The target is an HTH deoR-type domain-containing protein from a Patescibacteria bacterium.

Target sequence: MEENNNRNNLSKIERQRTILNLLTDKTSITLMELENYLDCSRITIQRDLVELENKGLLNRVHGGATLKNFDLANYGHDKRLLIQSDKKKKIAKKVISLIKSDMYIFMDASSTSYFLSEQIFPDNVRVVTSGIDTFLNLQKNKNIQVVLTGGRINPLNRTLVGPEAISIIKQFHFNIAFFSADSIIKNKGVYSSDEEAAAVASAGIEHSNKRILLFDSSKVHIHGGAKVCDLDVVDNIVTDDVRNPHILSLFEGKIL

Starting minibinder sequence: MDNLDVERVEEDGEIRYYLRQKKSGKISVYRRDKDGRYTLKPAPGLTSEEARDVIEFVLSLPS

The predicted pose of the binder on its target:
Amino acid sequence: MEENNNRNNLSKIERQRTILNLLTDKTSITLMELENYLDCSRITIQRDLVELENKGLLNRVHGGATLKNFDLANYGHDKRLLIQSDKKKKIAKKVISLIKSDMYIFMDASSTSYFLSEQIFPDNVRVVTSGIDTFLNLQKNKNIQVVLTGGRINPLNRTLVGPEAISIIKQFHFNIAFFSADSIIKNKGVYSSDEEAAAVASAGIEHSNKRILLFDSSKVHIHGGAKVCDLDVVDNIVTDDVRNPHILSLFEGKIL
Amino acid sequence: MDNLDVERVEEDGEIRYYLRQKKSGKISVYRRDKDGRYTLKPAPGLTSEEARDVIEFVLSLPS
């Protein structure tokens, strides 16, 4: 087992990703905790924290760091890719086997859908997506015919929303819809902090045979938000941590 | 973009970009309304590469 060797030999990018992952789990962390976990000098960690703060990903505080704006759903695309990417990649690797040749697929604008777009697809798949970066990645792949929805552009999130996006989605019937959420609320449903993205995802879900929720274990539980769908509409949930007690308490027999 | 003919029209506080694919002749519309909101309407039947040209143009514009 080589899990601990990564701490001593982490590249700058991997080290900074680890800092953000720790902050997502703990909300705040001290310099001493970072030194112990990363086995790096304090000076190195302080340089990393300065750089991450300059990128808008955290706030430095006395003796440590906290996440900037604990609502991760409002971070831009680049920042969301840095946060918990290992968990999102794990989810993407699990779900690619569900995609078969000749399928019509809906993929939302989430960062987890972006990591799914990096997987090796079977031949002749049609994908409809509202995520600009997901689209740009998929269009490079000869196995895929990708349709970008129209709509109103959110340039920070690089997403397409509104009635034009929904209208294009409604022209298709999907074998599978892949979507994400910010929270799952017991006996209520699946929720997003982005009201317009929730409406787009709901359209994709409504026009599909099978509905797969992509939900990484790092998500902050939010009691408010816009409803994407009822829990019973979800056919399966795919997560990086199948033993997560929050997910187990919300889904029984649907976890992949 | 080398693959697009672009026509910009400004009327009554609205801005429209007509984005014509040079080879196929398909026209996408990118519009800024009076409230400053931008809406993209892709041409029907764009290939993935044609849609990439459209979105790259849109992302190149100042806000």

Every structure and binding effect described here is predicted by computation, not measured.

## Mutant 1

Problem: How do Tyr38Asn in strand 4, Pro42Leu in a loop and Leu59Ile in the helix together affect the binder?

Solution: They are predicted to impair binding, so the starting design stays. Originally, Tyr38 forms a backbone hydrogen bond with target Ile153, while Pro42 and Leu59 rest against target Gly150 and Arg158. The mutant cannot be placed reliably, and no single mutation can be blamed.

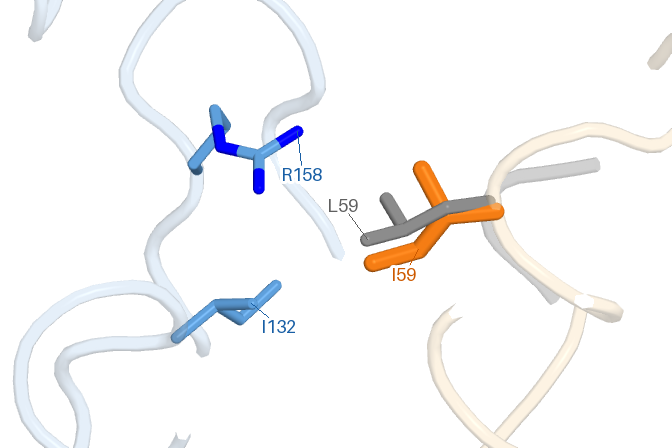
Leu59Ile overlaid on the earlier pose, with the old side chain gray, the new one orange, and target Ile132 and Arg158 blue. Throughout, dashed lines are the polar contacts of just the one model drawn; a bond that most other predictions lack is treated as absent in the text.

## Mutant 2

Problem: What does Ser48Asn do in the binder's helix?

Solution: It is predicted to be beneficial and is carried forward. Serine hydrogen-bonds to the backbone of target Val146. Asparagine keeps that bond, adds others to the target's Gln139 and Ile144 backbones and to Gln145, and lies against Gln139. Its longer amide, both donor and acceptor, probably reaches groups that a hydroxyl cannot.

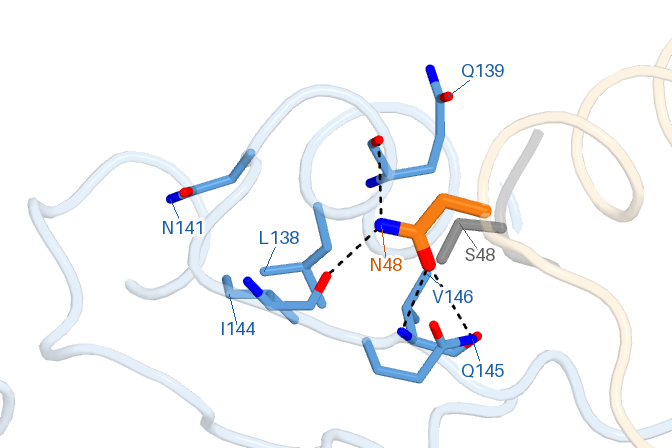
Ser48Asn with target Gln139, Ile144, Gln145 and Val146.

## Mutant 3

Problem: What follows from Arg37Glu and Lys41Thr in strand 4, plus Ile55Val in the helix?

Solution: The mutant is predicted to bind better, and all three mutations are kept. Arg37 puts a positive charge beside target Arg152, whereas Glu37 forms a salt bridge with it. Neither residue at 41 makes a lasting contact here. Val55 still meets target Phe135 but trades Ile132 and Leu148 for Leu136. Relief of repulsion is a plausible cause, though it is not isolated.

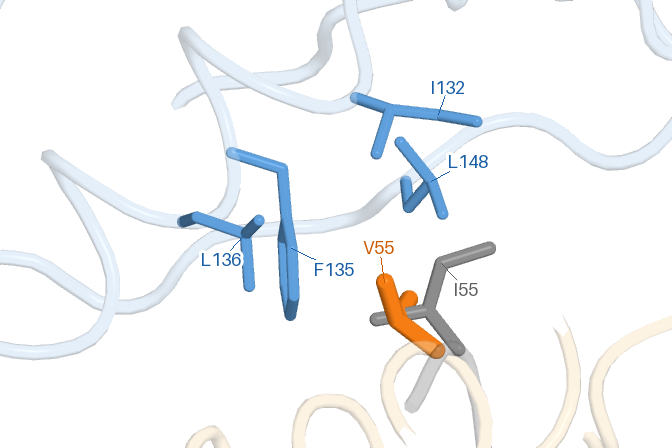
Ile55Val with target Ile132, Phe135, Leu136 and Leu148.

## Mutant 4

Problem: What happens when Asn48Ser restores the binder's original serine?

Solution: The reversal is computed to be strongly unfavorable, so Asn48 stays. The bonds to the target's Gln139 and Ile144 backbones vanish, leaving the one to Val146. This supports the idea that the amide's reach matters.

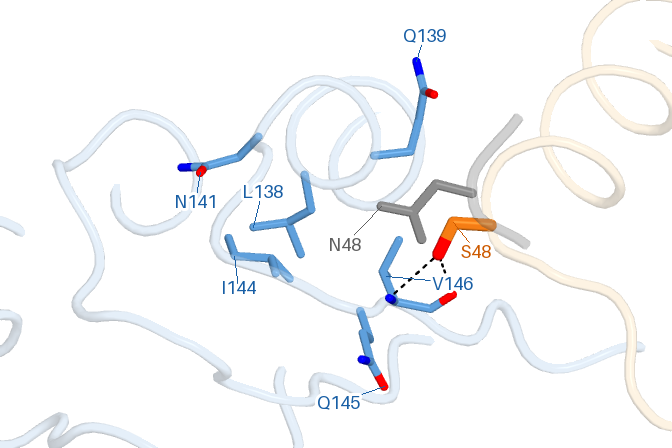
Asn48Ser with target Gln139, Ile144 and Val146.

## Mutant 5

Problem: How does the binder fare with Glu37Asp and Thr39Leu in strand 4 and Leu59Phe in the helix?

Solution: It is predicted to bind far worse, and the mutations are dropped. In the best design so far, Glu37 pairs with target Arg152, Thr39 lies against target Gly151 and Glu164, and Leu59 grazes target Ile132, Leu136 and Arg158. A shorter acid or added bulk might fit poorly, but the mutant's position is too uncertain to tell.

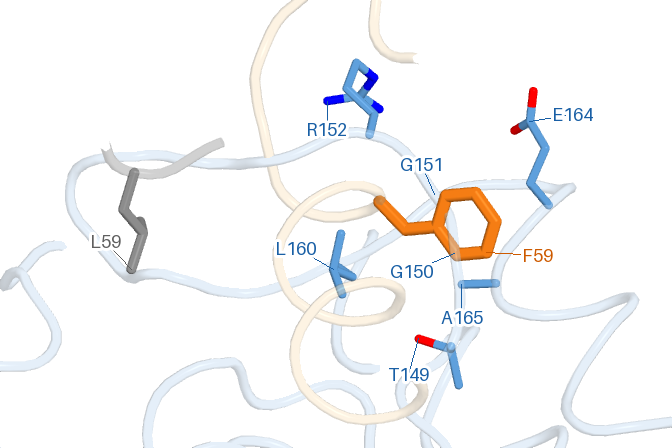
Leu59Phe overlaid on the earlier pose, with target Gly151, Arg152 and Glu164 among the residues drawn.

## Mutant 6

Problem: What is the effect of Leu40Gln in strand 4?

Solution: It is predicted to be highly deleterious, so Leu40 remains. Leucine's backbone hydrogen-bonds to that of target Gly151, and the mutant yields no dependable complex. Glutamine has the same backbone groups, so the nonpolar side chain may be what holds the strand in place.

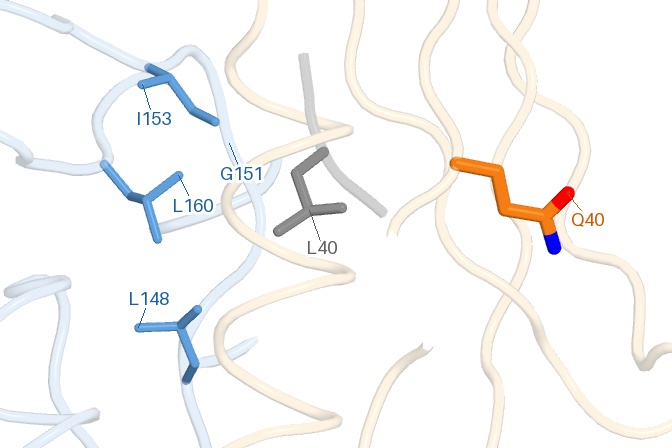
Leu40Gln overlaid on the earlier pose, with target Leu148, Gly151, Ile153 and Leu160.

## Mutant 7

Problem: What if Leu40Gln comes with Pro42His in the loop and Asn48Thr in the helix?

Solution: This mutant is far inferior by the score and is set aside. The replaced residues contact target Gly151, Gly150 and the backbone around Ile144, respectively, and their successors have no reliable placement. Leu40Gln alone causes a large loss, so the other two cannot be judged.

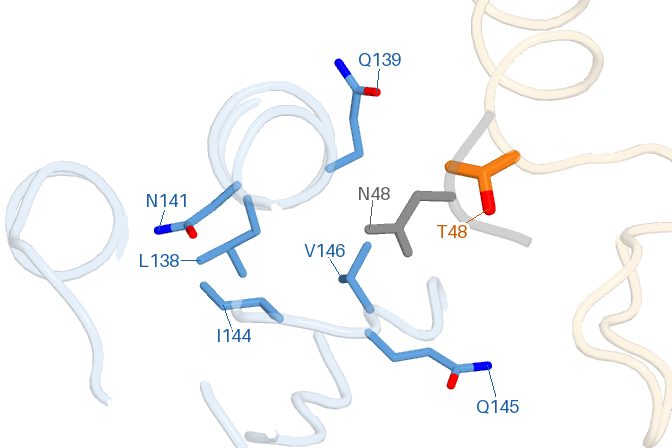
Asn48Thr overlaid on the earlier pose, with target Gln139, Ile144 and Val146.

## Mutant 8

Problem: What comes of Thr39Asp in strand 4 with Asn48Phe and Ala51Tyr in the helix?

Solution: They are predicted to impair binding severely, and none is kept. No trustworthy arrangement emerges, but each is suspect. Asp39 could repel target Glu164, which Thr39 touches. Phenylalanine cannot make Asn48's side-chain hydrogen bonds, and tyrosine might crowd target Phe135, where Ala51 sits.

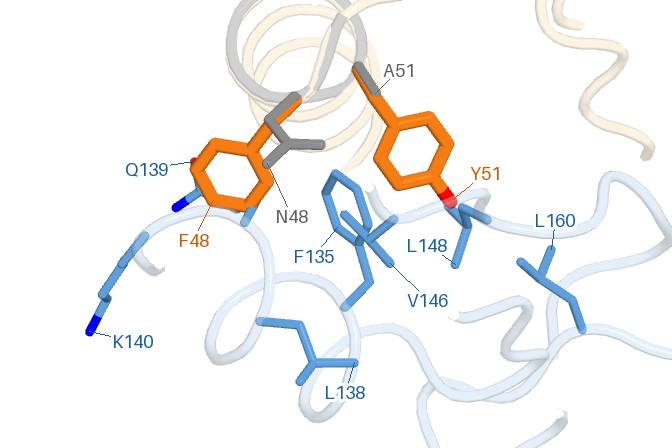
Asn48Phe and Ala51Tyr overlaid on the earlier pose, with target Phe135, Gln139 and Val146.

## Mutant 9

Problem: How does Tyr38Glu in strand 4 affect the binder?

Solution: Much worse binding is predicted, and the mutation is discarded. Tyr38 pairs through its backbone with target Ile153, while the glutamate mutant finds no convincing position. A charge may be poorly suited to this nonpolar neighborhood.

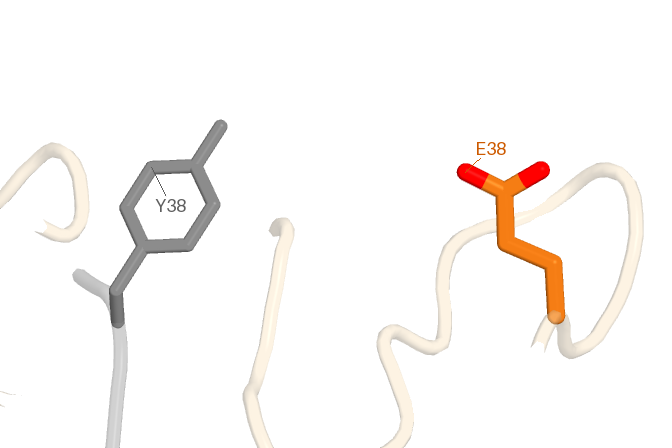
Tyr38Glu overlaid on the earlier pose, with no target residue close enough to draw.

## Mutant 10

Problem: How does Tyr38Met at the same position affect the binder?

Solution: It is predicted to improve binding and joins the best design so far. Met38 preserves the backbone bond to target Ile153 and also nestles against target Phe70, Ile153 and Pro155. A flexible nonpolar chain seems to fit this patch better than a rigid ring.

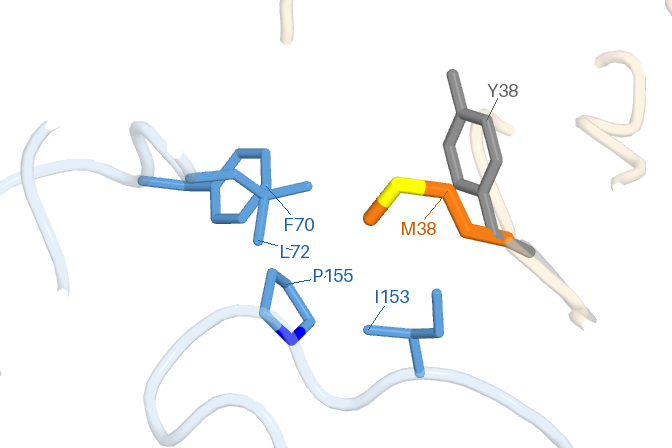
Tyr38Met with target Phe70, Leu72, Ile153 and Pro155.

## Mutant 11

Problem: What does the charge reversal Arg52Glu do in the helix?

Solution: It is computed to be unfavorable, so Arg52 stays. Both residues lean on target Gln139, and glutamate adds a hydrogen bond to it. Binder Leu40 also gains contact with target Ile153. These gains do not explain the loss.

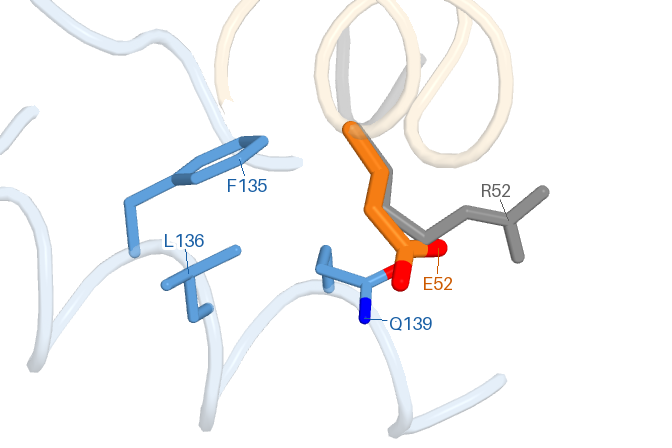
Arg52Glu with target Phe135, Leu136 and Gln139.

## Mutant 12

Problem: What is the effect of Leu46Phe in the loop before the helix?

Solution: It is predicted to be strongly deleterious and is dropped. Neither side chain touches the target consistently, so the contacts offer no explanation. The ring might disturb the binder's own fold.

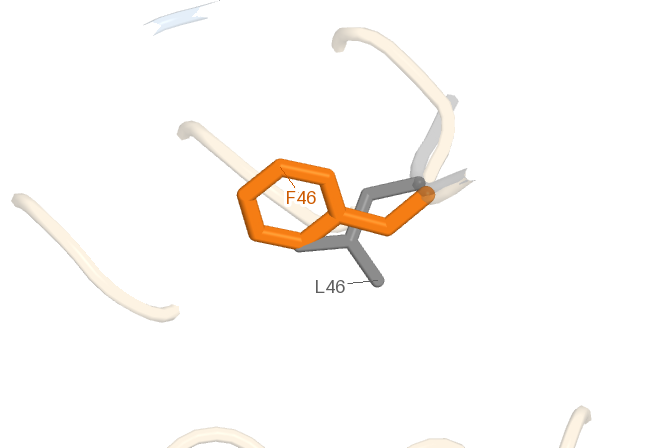
Leu46Phe, with no target residue near enough to show.

## Mutant 13

Problem: How do Asn48Leu and Ala51Met in the helix combine with Ser63Tyr at the binder's end?

Solution: The combination is far inferior by the score and is not kept. Beforehand, Asn48 bonds to the target backbone, Ala51 meets target Phe135, and Ser63 meets target Phe70. The new contacts cannot be assigned. Losing the amide is a likely contributor, although the three effects are inseparable.

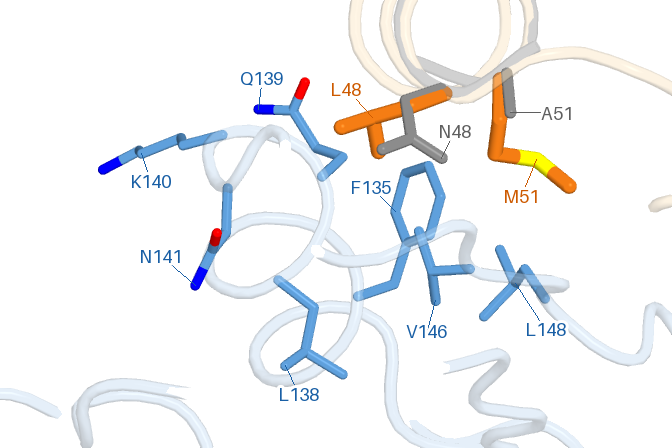
Asn48Leu and Ala51Met overlaid on the earlier pose, with target Phe135, Gln139 and Val146.

## Mutant 14

Problem: What does Val58Ile do late in the helix?

Solution: It is predicted to be roughly neutral, and Val58 stays. Valine only brushes target Leu72 and Ile153, and isoleucine brushes just Ile153. Binder Asn48 loses its bond to the target's Gln139 backbone. Position 58 may be too peripheral for an extra carbon to matter.

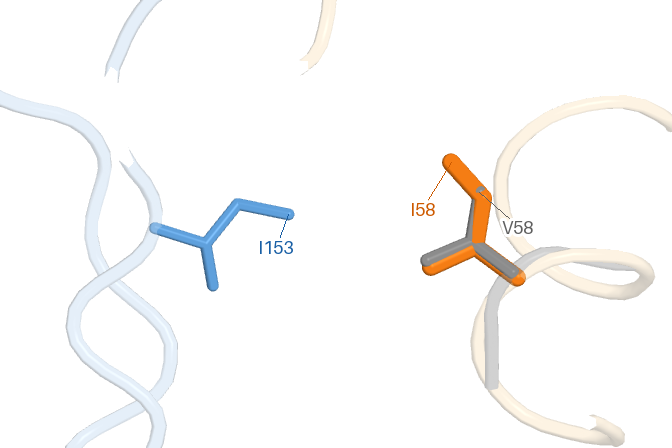
Val58Ile with target Ile153.

## Mutant 15

Problem: What results from Glu37Ala in strand 4, Thr47Ser in the loop and Ala51Asp in the helix?

Solution: The set is computed to be very unfavorable and is discarded. Ala37 loses the salt bridge to target Arg152, Ser47 gains a faint contact with target Gln145, and Asn48 loses its bond to the target's Gln139 backbone. Asp51, like alanine, sits against target Phe135. A charge on that nonpolar ring is probably costly, but it is not tested alone.

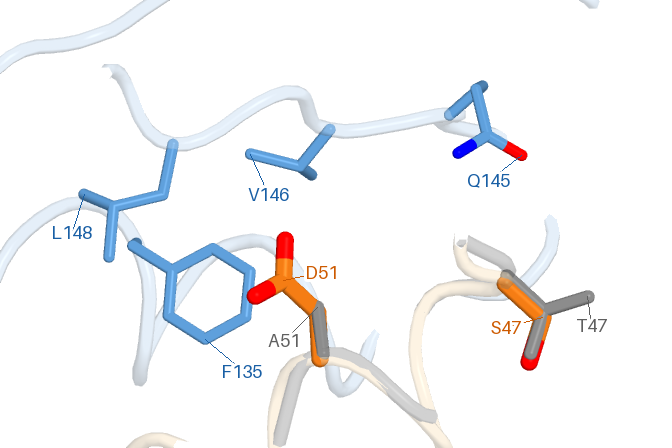
Ala51Asp and Thr47Ser with target Phe135, Gln145, Val146 and Leu148.

## Mutant 16

Problem: What happens with Glu37Asn in strand 4?

Solution: Predicted binding is about the same, and Glu37 is retained. Asparagine stays against target Arg152 without a salt bridge. The bridge therefore appears dispensable, and avoiding a like charge may matter more.

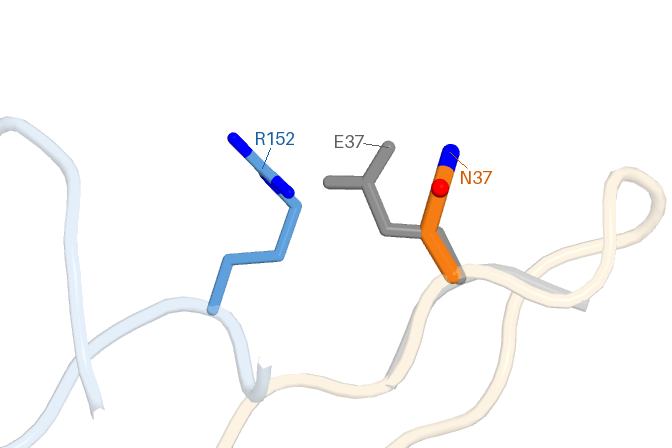
Glu37Asn with target Arg152.

## Mutant 17

Problem: How does the binder respond to Ala51Leu in the helix?

Solution: The mutant is about equal by the score, so Ala51 remains. Leucine keeps the contact with target Phe135 and adds Leu148. Binder Leu40 and Arg52 gain contacts with target Ile153 and Phe135, respectively, while Asn48 loses its bond to the target's Gln139 backbone. The changes may offset each other.

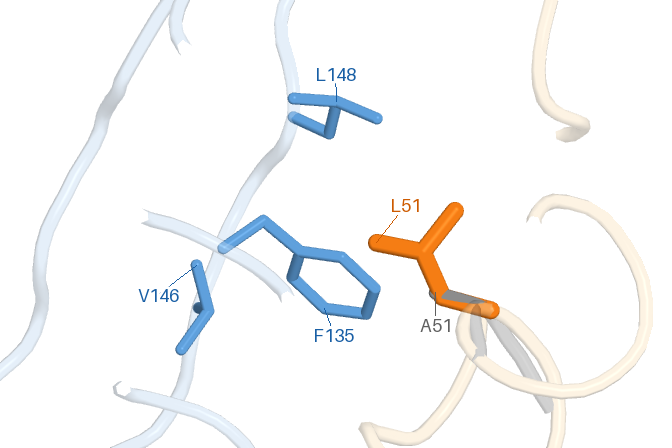
Ala51Leu with target Phe135, Val146 and Leu148.

## Mutant 18

Problem: What does Met38Gln do in strand 4?

Solution: It is predicted to impair binding greatly, so Met38 stays. Methionine covers target Phe70, Ile153 and Pro155, whereas the glutamine mutant cannot be positioned with confidence. Their similar lengths suggest that polarity is the cause, in keeping with Tyr38Glu.

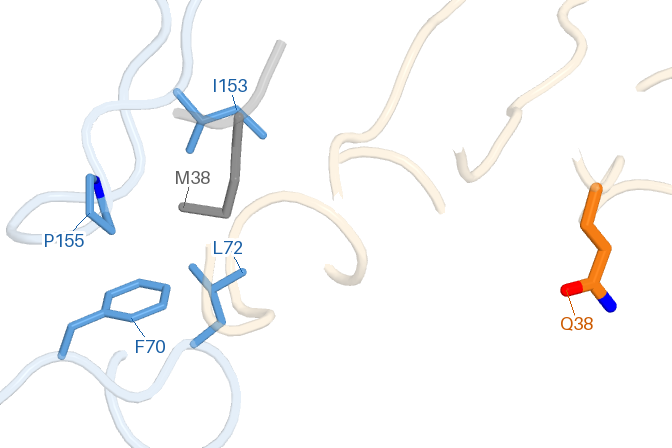
Met38Gln overlaid on the earlier pose, with target Phe70, Ile153 and Pro155.

## The final design

The best design overall is mutant 10, which carries Arg37Glu, Tyr38Met, Lys41Thr, Ser48Asn and Ile55Val. It is predicted to bind far better than the start, and its interface is modelled with confidence.

Final sequence: MDNLDVERVEEDGEIRYYLRQKKSGKISVYRRDKDGEMTLTPAPGLTNEEARDVVEFVLSLPS

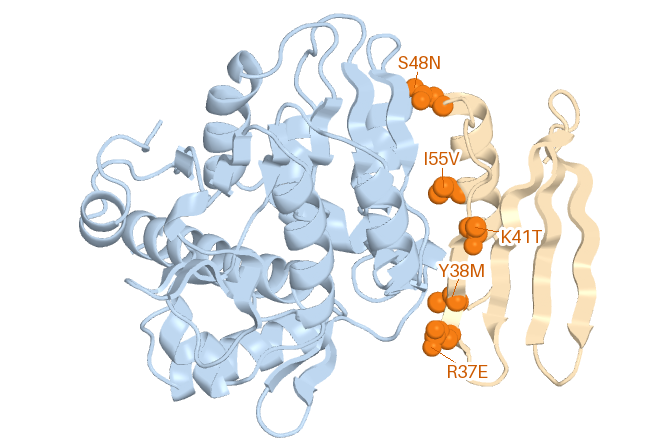
The final complex, with the target pale blue, the binder pale orange and side chains that differ from the start as orange spheres.

## What this target wants

The predictions favor a strand whose backbone pairs with target Ile153 and Gly151 through binder positions 38 and 40. Both prefer nonpolar side chains, with methionine at 38 and leucine at 40 the best tried. At 37, beside target Arg152, glutamate and asparagine serve about equally. In the final model, Thr41 also hydrogen-bonds to target Glu164, and Pro42 rests on target Gly150.

On the helix, the predictions favor Asn48, which bonds to the backbone of target Gln139, Ile144 and Val146. Alanine or leucine suits position 51 against target Phe135, and arginine is preferred to glutamate at 52. Val55 covers target Phe135 and Leu136, though its own contribution is untested.

The predictions argue against glutamate or glutamine at 38, glutamine at 40, serine at 48 and phenylalanine at 46. Less certainly, because the evidence comes from combined mutations, they also disfavor a positive charge at 37 and a negative one at 51.